Client: Which surface of the target, the gammaproteobacterial iron-sulfur cluster assembly protein CyaY, does this nanobody cover? Here are the sequences.

Target: MNDTSFELRAEQTLESIVEALEALEALDDTEIDLIDGVLTLEFDDGSQIIMNRQAAANQLWMASPDGPAHFDMRDDGWKNDKTGEDLADALGGALSRKLGSRVAIVI

Starting nanobody: QVQLVESGGGLVQPGRSLRLSCAASGYAVKFYFFAWYRQAPGKQRELVASIYNNGFTDYADSVKGRFTISRDNGKNTVYLQMNSLKPEDTAVYYCNVNPPDYWGQGTQVTVSS

Predicted starting complex, target first:
């Protein structure tokens, strides 16, 4: 794990997520945007998953139909501040529930 | 340049209600995220409630069921309805938006018998 600033690590993480999402055929009909540090997935039914930075807490935040989740910057990645769940696993879970099929995110 | 203006704070008795407003002004005011934070004397600033442009919300455990965050996208304004106020809710309340990260100057809420 490199010693990078929160802003750099958050940006790199969001870019890696976009790259992983764009490789998935299951998301071919999903609009994926990363604009000004906000990642937005919009599905056919108009529902969304949104990820943004919260610098005041050194966290990445995710809002999905499953509700909000906040991920702490850690040496070993990004972990849910209440459950310890890894960010990629949480996103994969939210996608799997939304799409009705298993989706895994590896970053 | 974006400016955030909080209003609606004041002195109230326990059990009463207040409604805070945060109006964002400035060019290209499209924010994905609004939040209310508060800071009591001698304590760290804490998240109270947040709302995304798609309507997703989150609340601190200490205010769940008593406070409601809402927004009017047409006015670029977010509200915090604070019901059943307690002395522990006494703090300066700050509005925050991102991206980019902007903060208001704060509005004082004092709950005292």
């Amino acid at each position: 794990m490199n010693d990078t600033s929160f802003e750099l690590r958050a940006e790199q993480t969001l870019e890696s997520i976009v790259e992983a999402l764009e490789a998935l055929e299951a998301l071919d009909d999903t609009e994926i945007d990363l604009i000004d540090g906000v990642l937005t997935l919009e599905f056919d039914d108009g529902s969304q998953i949104i990820m943004n930075r919260q610098a005041a807490a050194n966290q990445l935040w995710m809002a999905s139909p499953d509700g909000p989740a906040h991920f702490d910057m850690r040496d070993d990645g990004w972990k849910n501040d209440k459950t310890g769940e890894d960010l990629a696993d949480a996103l994969g879970g939210a996608l799997s529930r939304k799409l009705g099929s298993r989706v895994a995110i590896v970053i | 340049q974006v400016q955030l203006v909080e209003s609606g704070g004041g002195l109230v008795q326990p059990g009463r209600s207040l409604r805070l407003s945060c109006a964002a002004s400035g060019y290209a005011v499209k924010f994905y995220f609004f939040a209310w934070y508060r800071q009591a004397p001698g304590k760290q600033r804490e998240l109270v409630a947040s709302i995304y442009n798609n309507g997703f919300t989150d609340y601190a455990d200490s205010v769940k069921g008593r406070f409601t965050i809402s927004r009017d996208n047409g006015k670029n304004t977010v509200y915090l309805q604070m019901n059943s106020l307690k002395p522990e809710d006494t703090a300066v309340y700050y509005c925050n938006v991102n991206p980019p990260d902007y903060w208001g100057q704060g509005t004082q809420v004092t709950v005292s018998s």

Consultant: It covers a face of the beta sheet, including the target's I50, N52, Q54, W61 and A63, plus neighboring loops. Numbering is sequential along each chain, with no antibody scheme. Every structure and outcome here is computed, not measured. Each mutant is compared with the parent, meaning the best design so far.

Client: Before I put Y52F with N98P on the order sheet, does the pair hurt binding?

Consultant: Yes, predicted binding suffers. The binder's Y52, in CDR2, and N98, in CDR3, both hydrogen-bond to the target's N52, and Y52 also lies against I50 and A63. The substitutions remove both polar groups, but the mutant has no reliable pose, and I can't apportion the blame.

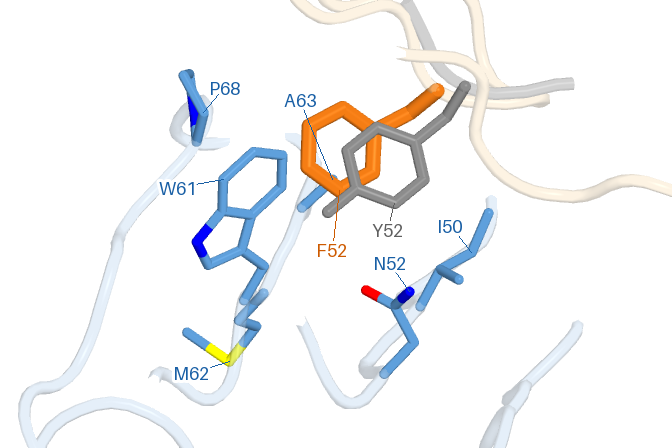
Y52F near the target's I50, N52, W61 and A63, with the old side chain gray, the new one orange and target residues blue. In every panel, a dashed line is a polar contact in that particular model; the text goes by what most predictions agree on, which may be fewer bonds.

Client: Rate K30S, Y52F and F56I together as positive, negative or null for affinity.

Consultant: Positive, the prediction says, so this becomes the parent. In CDR2, F52 gives up the hydrogen bond but keeps the tyrosine's packing and adds the target's W61. I56 still covers A63 and S64, trading P65 for G67 and P68. The binder's N54 gains backbone hydrogen bonds to Q48 and A63, while its Y37 and N96 lose theirs to Q54. Position 30, in CDR1, makes no lasting contact either way. A better fit on this largely nonpolar patch is plausible, though the three share the credit.

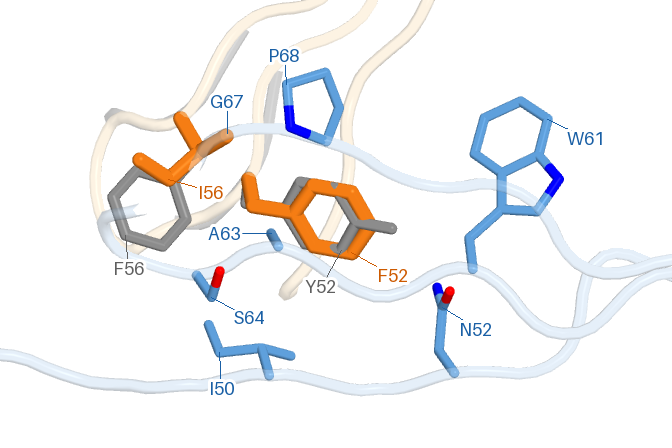
Y52F and F56I among the target's I50, N52, W61, A63, S64 and P68.

Client: How's binding affected by F31R?

Consultant: Negatively, in the model. Neither side chain holds a contact from this CDR1 position, so the effect looks indirect. The binder's Y32 comes off the target's V38, and F33 shifts from Q54 and W61 to I50 and N52. The parent stays.

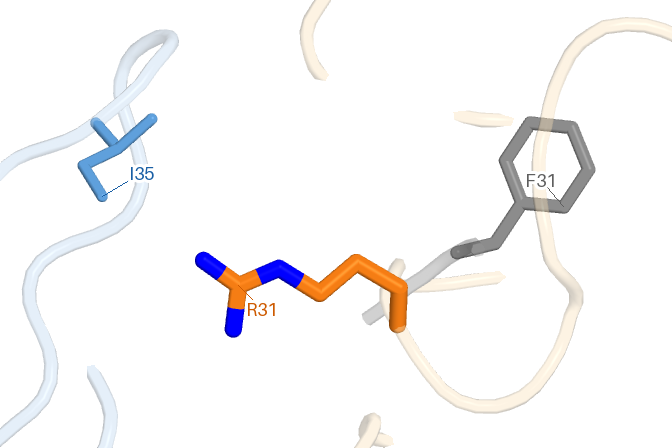
F31R beside the target's I35.

Client: Does N53I hurt the nanobody's binding?

Consultant: Yes, it's predicted to. The binder's N53, in CDR2, only grazes the target's I50, and isoleucine merely brushes I50 and Q48. The binder's N98 even gains a hydrogen bond to Q54, so the contacts don't explain the decline.

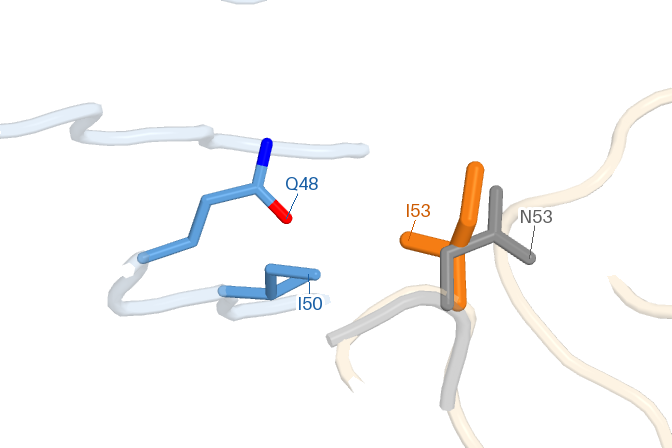
N53I next to the target's Q48 and I50.

Client: Before I order D58N, will it cost me any binding?

Consultant: Yes, predicted binding suffers badly. The binder's D58, in CDR2, rests on the target's P68 and hydrogen-bonds to H70, whereas the mutant yields no dependable pose. Asparagine is about the same size but neutral, which suggests that the carboxylate matters beside this histidine.

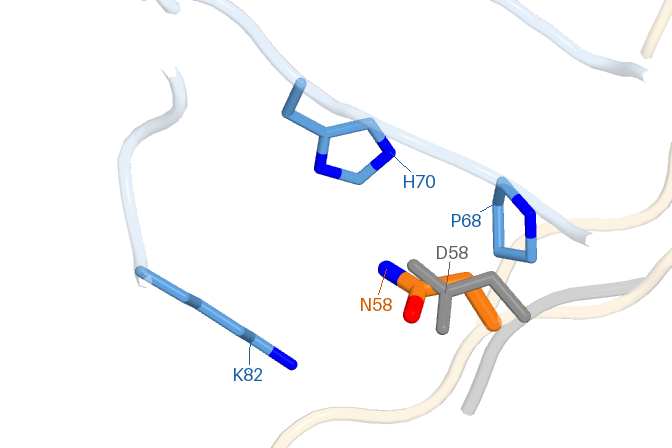
D58N with the target's P68, H70 and K82.

Client: How would you rate N98P on its own?

Consultant: Strongly negative, by prediction. The hydrogen bond from the binder's N98 to the target's N52 goes, and proline only skims N52, R53 and Q54. The binder's Y37 and N96 regain their bonds to Q54, but that evidently isn't enough. Proline has neither a side-chain amide nor a backbone NH, so it probably suits this polar stretch poorly.

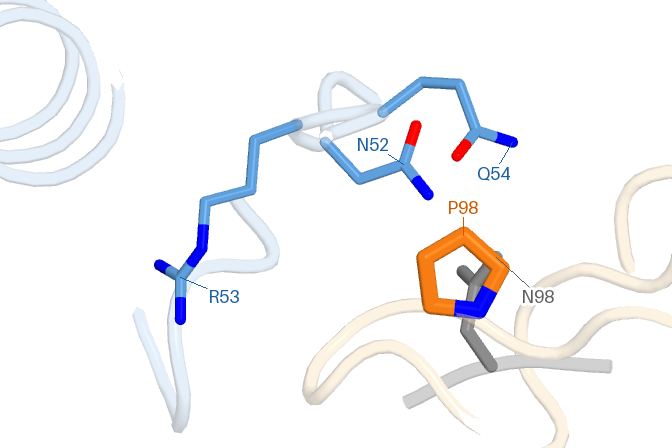
N98P facing the target's N52, R53 and Q54.

Client: What does P99F do to binding?

Consultant: It's modelled as much weaker. The binder's P99, in CDR3, sits against the target's V38. Phenylalanine lies on R53 instead, and the neighboring N98 loses its hydrogen bond to N52. I infer that the small, rigid proline seats the loop in a way the larger ring cannot.

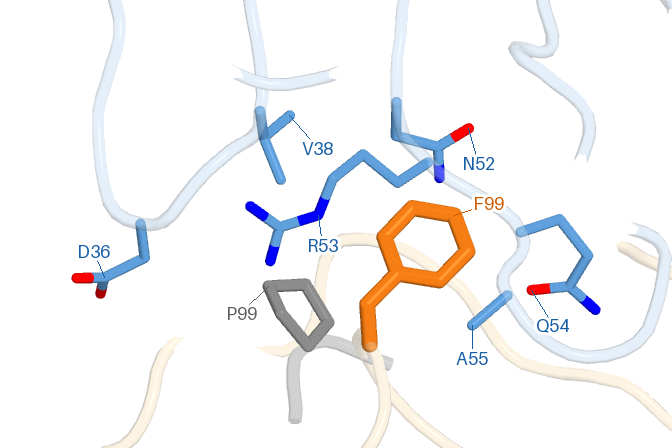
P99F amid the target's D36, V38, N52 and R53.

Client: Does F31R combined with F33N hurt?

Consultant: No, it's predicted to help, and this is the new parent. In CDR1, N33 keeps the phenylalanine's contact with the target's W61 but drops Q54, while R31 lightly touches I35 and V38. The binder's Y32 gains a hydrogen bond to D36, S50 reaches W61, and F52 exchanges N52 for M62. N98's side chain now bonds to Q54 rather than N52. Since F31R alone fared worse, the gain presumably comes from F33N or the pairing, perhaps because a smaller residue lets the loops settle.

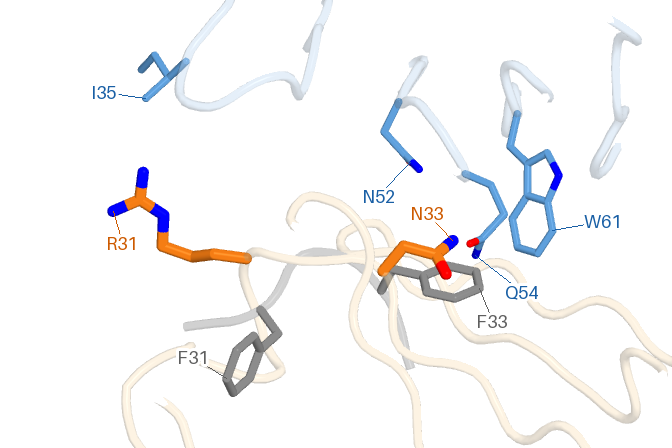
F31R and F33N with the target's I35, N52, Q54 and W61.

Client: Before P99Y goes on the order sheet, does it harm binding?

Consultant: Yes, severely, according to the prediction. In this parent, P99 nestles against the target's G37, V38, N52 and R53. Tyrosine keeps G37 and R53 and adds D36, but leaves V38 and N52. The binder's N98 finds other hydrogen bonds while losing its hold on Q54. Both aromatics tried here give up V38 and disturb N98, consistent with too much bulk.

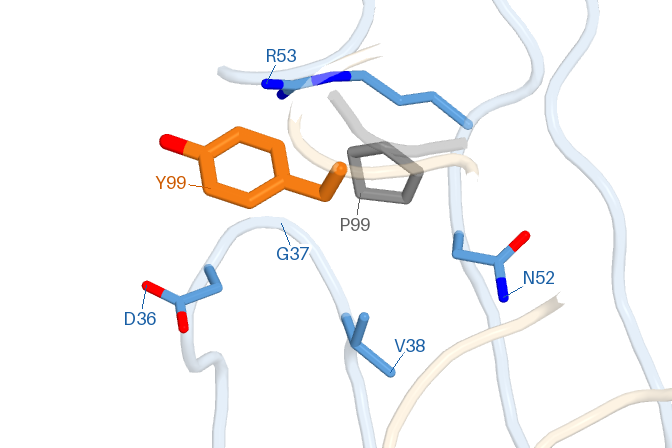
P99Y near the target's D36, G37, V38, N52 and R53.

Client: Positive, negative or null for N53V with D101F?

Consultant: Very negative, most likely. The binder's N53 now lies against the target's I50, which valine hardly reaches. In CDR3, F101 keeps the aspartate's contact with A55 and adds A56, yet the binder's Y32 leaves V38 and N33 leaves W61. Extra hydrophobic surface apparently doesn't offset those losses, though either substitution could cause them.

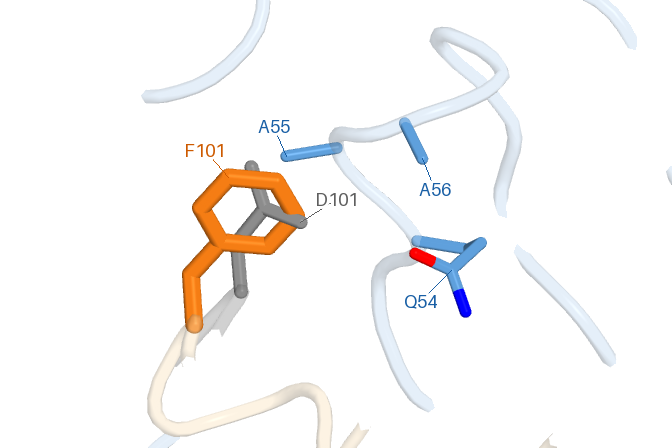
D101F by the target's Q54, A55 and A56.

Client: How's binding affected by N33D plus S50P?

Consultant: Very negatively, as computed, and no credible pose emerges. The binder's N33 and S50, the latter in CDR2, both touch the target's W61 in the parent. A charge beside that ring could be costly, and proline could distort the binder's strand, but this mutant can't separate the two.

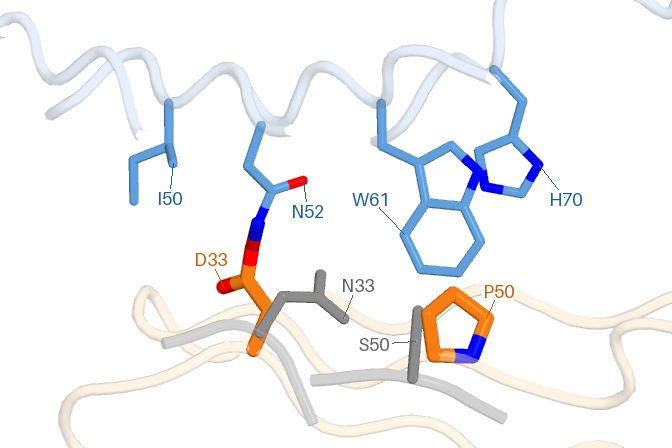
N33D and S50P around the target's I50, N52, W61 and H70.

Client: Does T57D hurt binding?

Consultant: Yes, the model says it does. Old and new side chains alike make only glancing contact with the target's P68 from CDR2. Elsewhere, the binder's N33 gains a bond to N52, but Y32, N33 and N53 lose their packing on V38, W61 and I50, respectively. The local contacts don't show why.

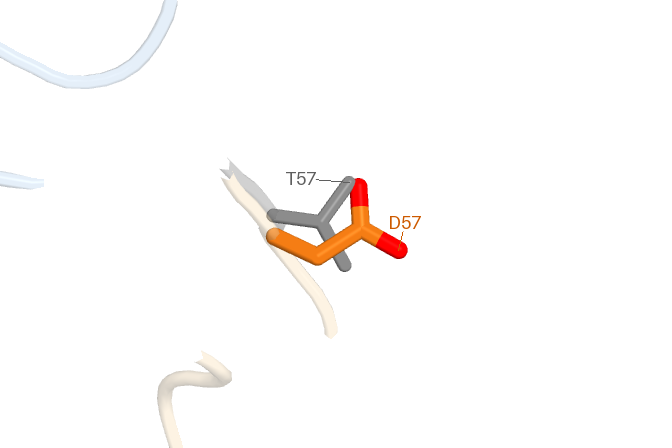
T57D, with no target residue close enough to be drawn.

Client: Before I order D58E, tell me, does it hurt?

Consultant: No, it's actually predicted to help, and it becomes the parent. Glutamate keeps the contact with the target's P68 and the hydrogen bond to H70, and now lies against H70 too. The binder's N33 adds a bond to N52, although S50, F52 and I56 lose contacts with W61, I50 and P68, respectively. Taken with D58N, this suggests that the site favors an acid and that an extra methylene improves the fit.

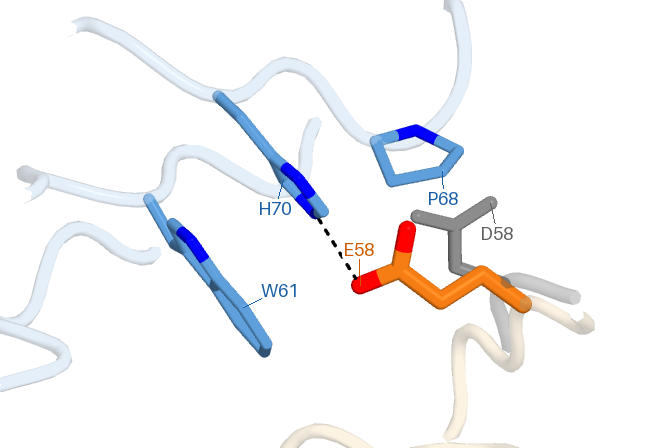
D58E alongside the target's W61, P68 and H70.

Client: Rate N53L, T57I and N98G together.

Consultant: Strongly negative for predicted affinity. L53 still meets the target's I50, and I57 just skims P68, as threonine does. Glycine, however, loses N98's hydrogen bonds to Q54 and the backbone of A55. The binder's Y32 also releases D36 and V38, and N33 releases W61. I suspect N98G most, though it isn't isolated.

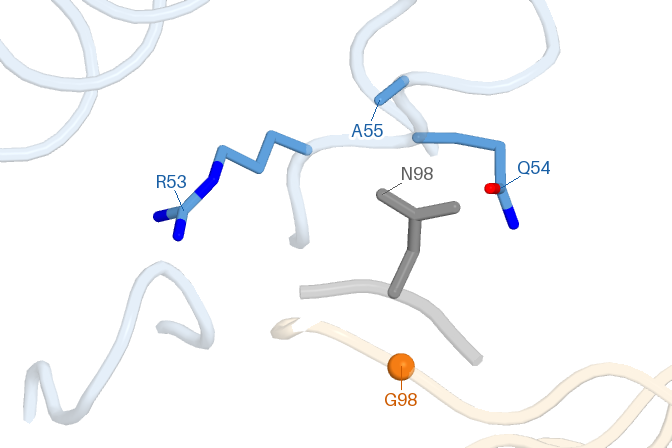
N98G opposite the target's R53, Q54 and A55.

Client: How does binding respond to R31L, P99H and D101W?

Consultant: Very poorly in the prediction, which can't place the binder with confidence. In the parent, R31 just brushes the target's I35 and V38, D101 touches A55, and P99 fits between G37, V38, N52 and R53. Another large ring at 99 echoes the earlier aromatics, but the other substitutions may contribute.

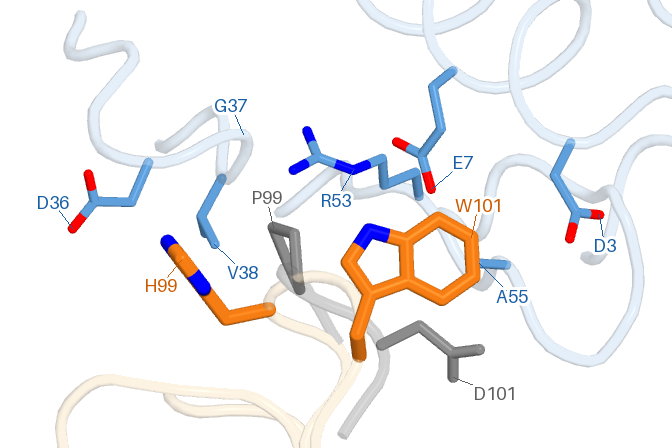
P99H and D101W near the target's D36, G37, V38, R53 and A55.

Client: Do Y32W, N33D and D101E hurt binding?

Consultant: Yes, the computed loss is large. The binder's Y32 hydrogen-bonds to the target's D36 and leans on V38, while tryptophan holds neither. D33 keeps the bond to N52 but leaves W61, and E101 stays on A55. That points toward CDR1, where tyrosine's hydroxyl and ring each have a partner, without singling out one substitution.

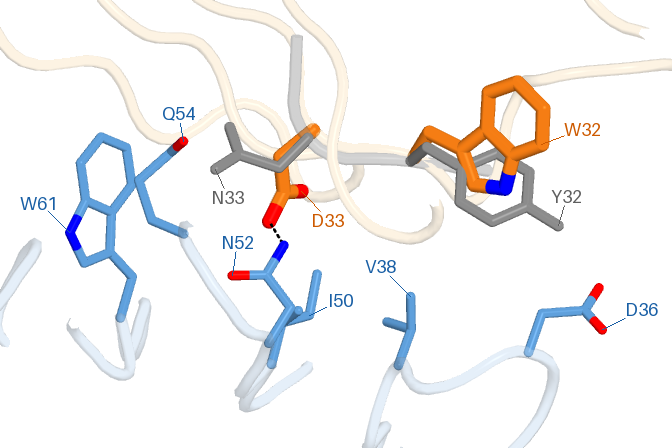
Y32W and N33D with the target's D36, V38, N52 and W61.

Client: If I order N54S with E58T, does binding suffer?

Consultant: Yes, heavily, by prediction, and the pose is uncertain. The binder's N54, in CDR2, bonds to the backbone of the target's Q48 and A63 and touches I50, while E58 engages P68 and H70. Shorter side chains may reach neither site, and threonine also removes the acid. Either change could be responsible.

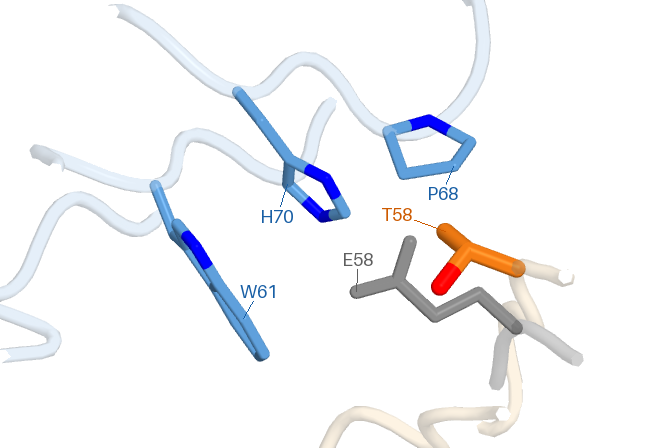
E58T near the target's W61, P68 and H70.

Client: What's your rating for P99E with D101I?

Consultant: Very negative, most likely, with no trustworthy pose to inspect. The pair replaces the proline against the target's V38 and the aspartate against A55. Glutamate might seem a partner for the target's R53, but it also brings charge near D36 and removes proline's rigidity. That explanation remains a guess.

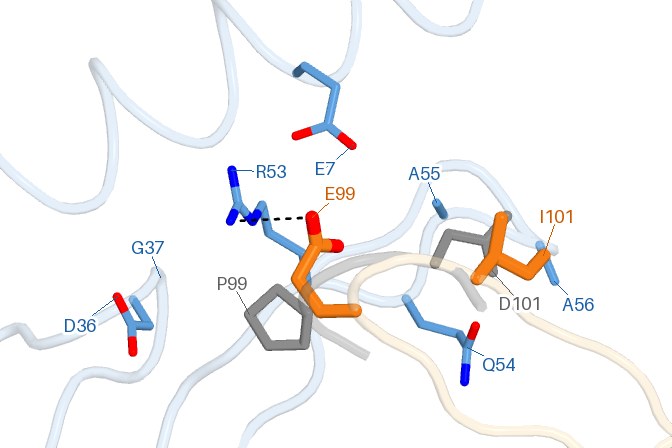
P99E and D101I among the target's D36, G37, R53, A55 and A56.

Client: How's binding affected by N33G, N53S and N98G?

Consultant: It's predicted to fall sharply. G33 loses the target's N52 and W61, S53 scarcely touches I50, and G98 gives up Q54 and A55, only grazing N52. The binder's Y37 and N96 lose their bonds to Q54 as well. Trimming three asparagines probably dismantles the polar network, though their separate shares are unknown.

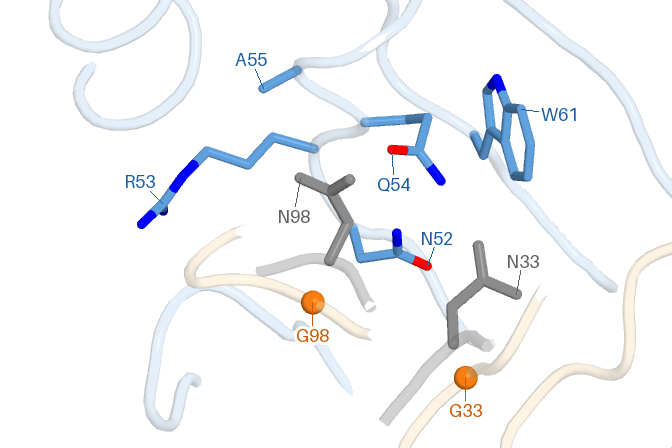
N33G and N98G facing the target's N52, Q54, A55 and W61.

Client: Which design comes out best overall?

Consultant: The D58E parent, which carries K30S, F31R, F33N, Y52F, F56I and D58E. It's predicted to bind far better than the starting nanobody, with a confidently modelled interface.

Its sequence is: QVQLVESGGGLVQPGRSLRLSCAASGYAVSRYNFAWYRQAPGKQRELVASIFNNGITEYADSVKGRFTISRDNGKNTVYLQMNSLKPEDTAVYYCNVNPPDYWGQGTQVTVSS

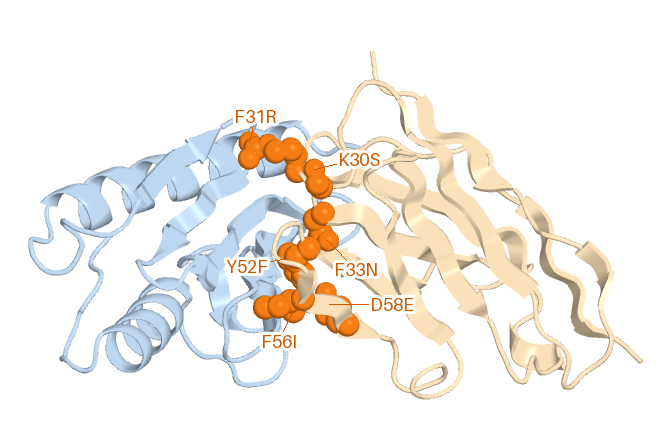
The final complex, with the target pale blue, the binder pale orange and side chains that differ from the start as orange spheres.

Client: So what does this target want from a binder?

Consultant: The predictions favor nonpolar packing on the sheet, with hydrogen bonds around it. The binder's F52 and I56 cover the target's W61 to S64, helped by framework L47 on W61, while W103 rests on A56. Position 58 favors an acid facing H70, glutamate over aspartate. Position 99 favors compact proline against V38. Asparagine at 98 reaches Q54 and A55, with Y37 and N96 also bonding to Q54. The best design has tyrosine at 32 for D36 and V38, and asparagines at 33 for N52 and W61, at 53 for I50, and at 54 for the target's backbone, though the evidence there comes mostly from combined substitutions.

The predictions argue against aromatics at 99, proline at 98, a neutral amide at 58, isoleucine at 53 and aspartate at 57. Glycine at 98, aspartate at 33 and hydrophobic residues at 101 fare poorly too, but appear only in combinations. Context matters as well, since F31R is predicted to weaken binding alone yet belongs to the best design alongside F33N.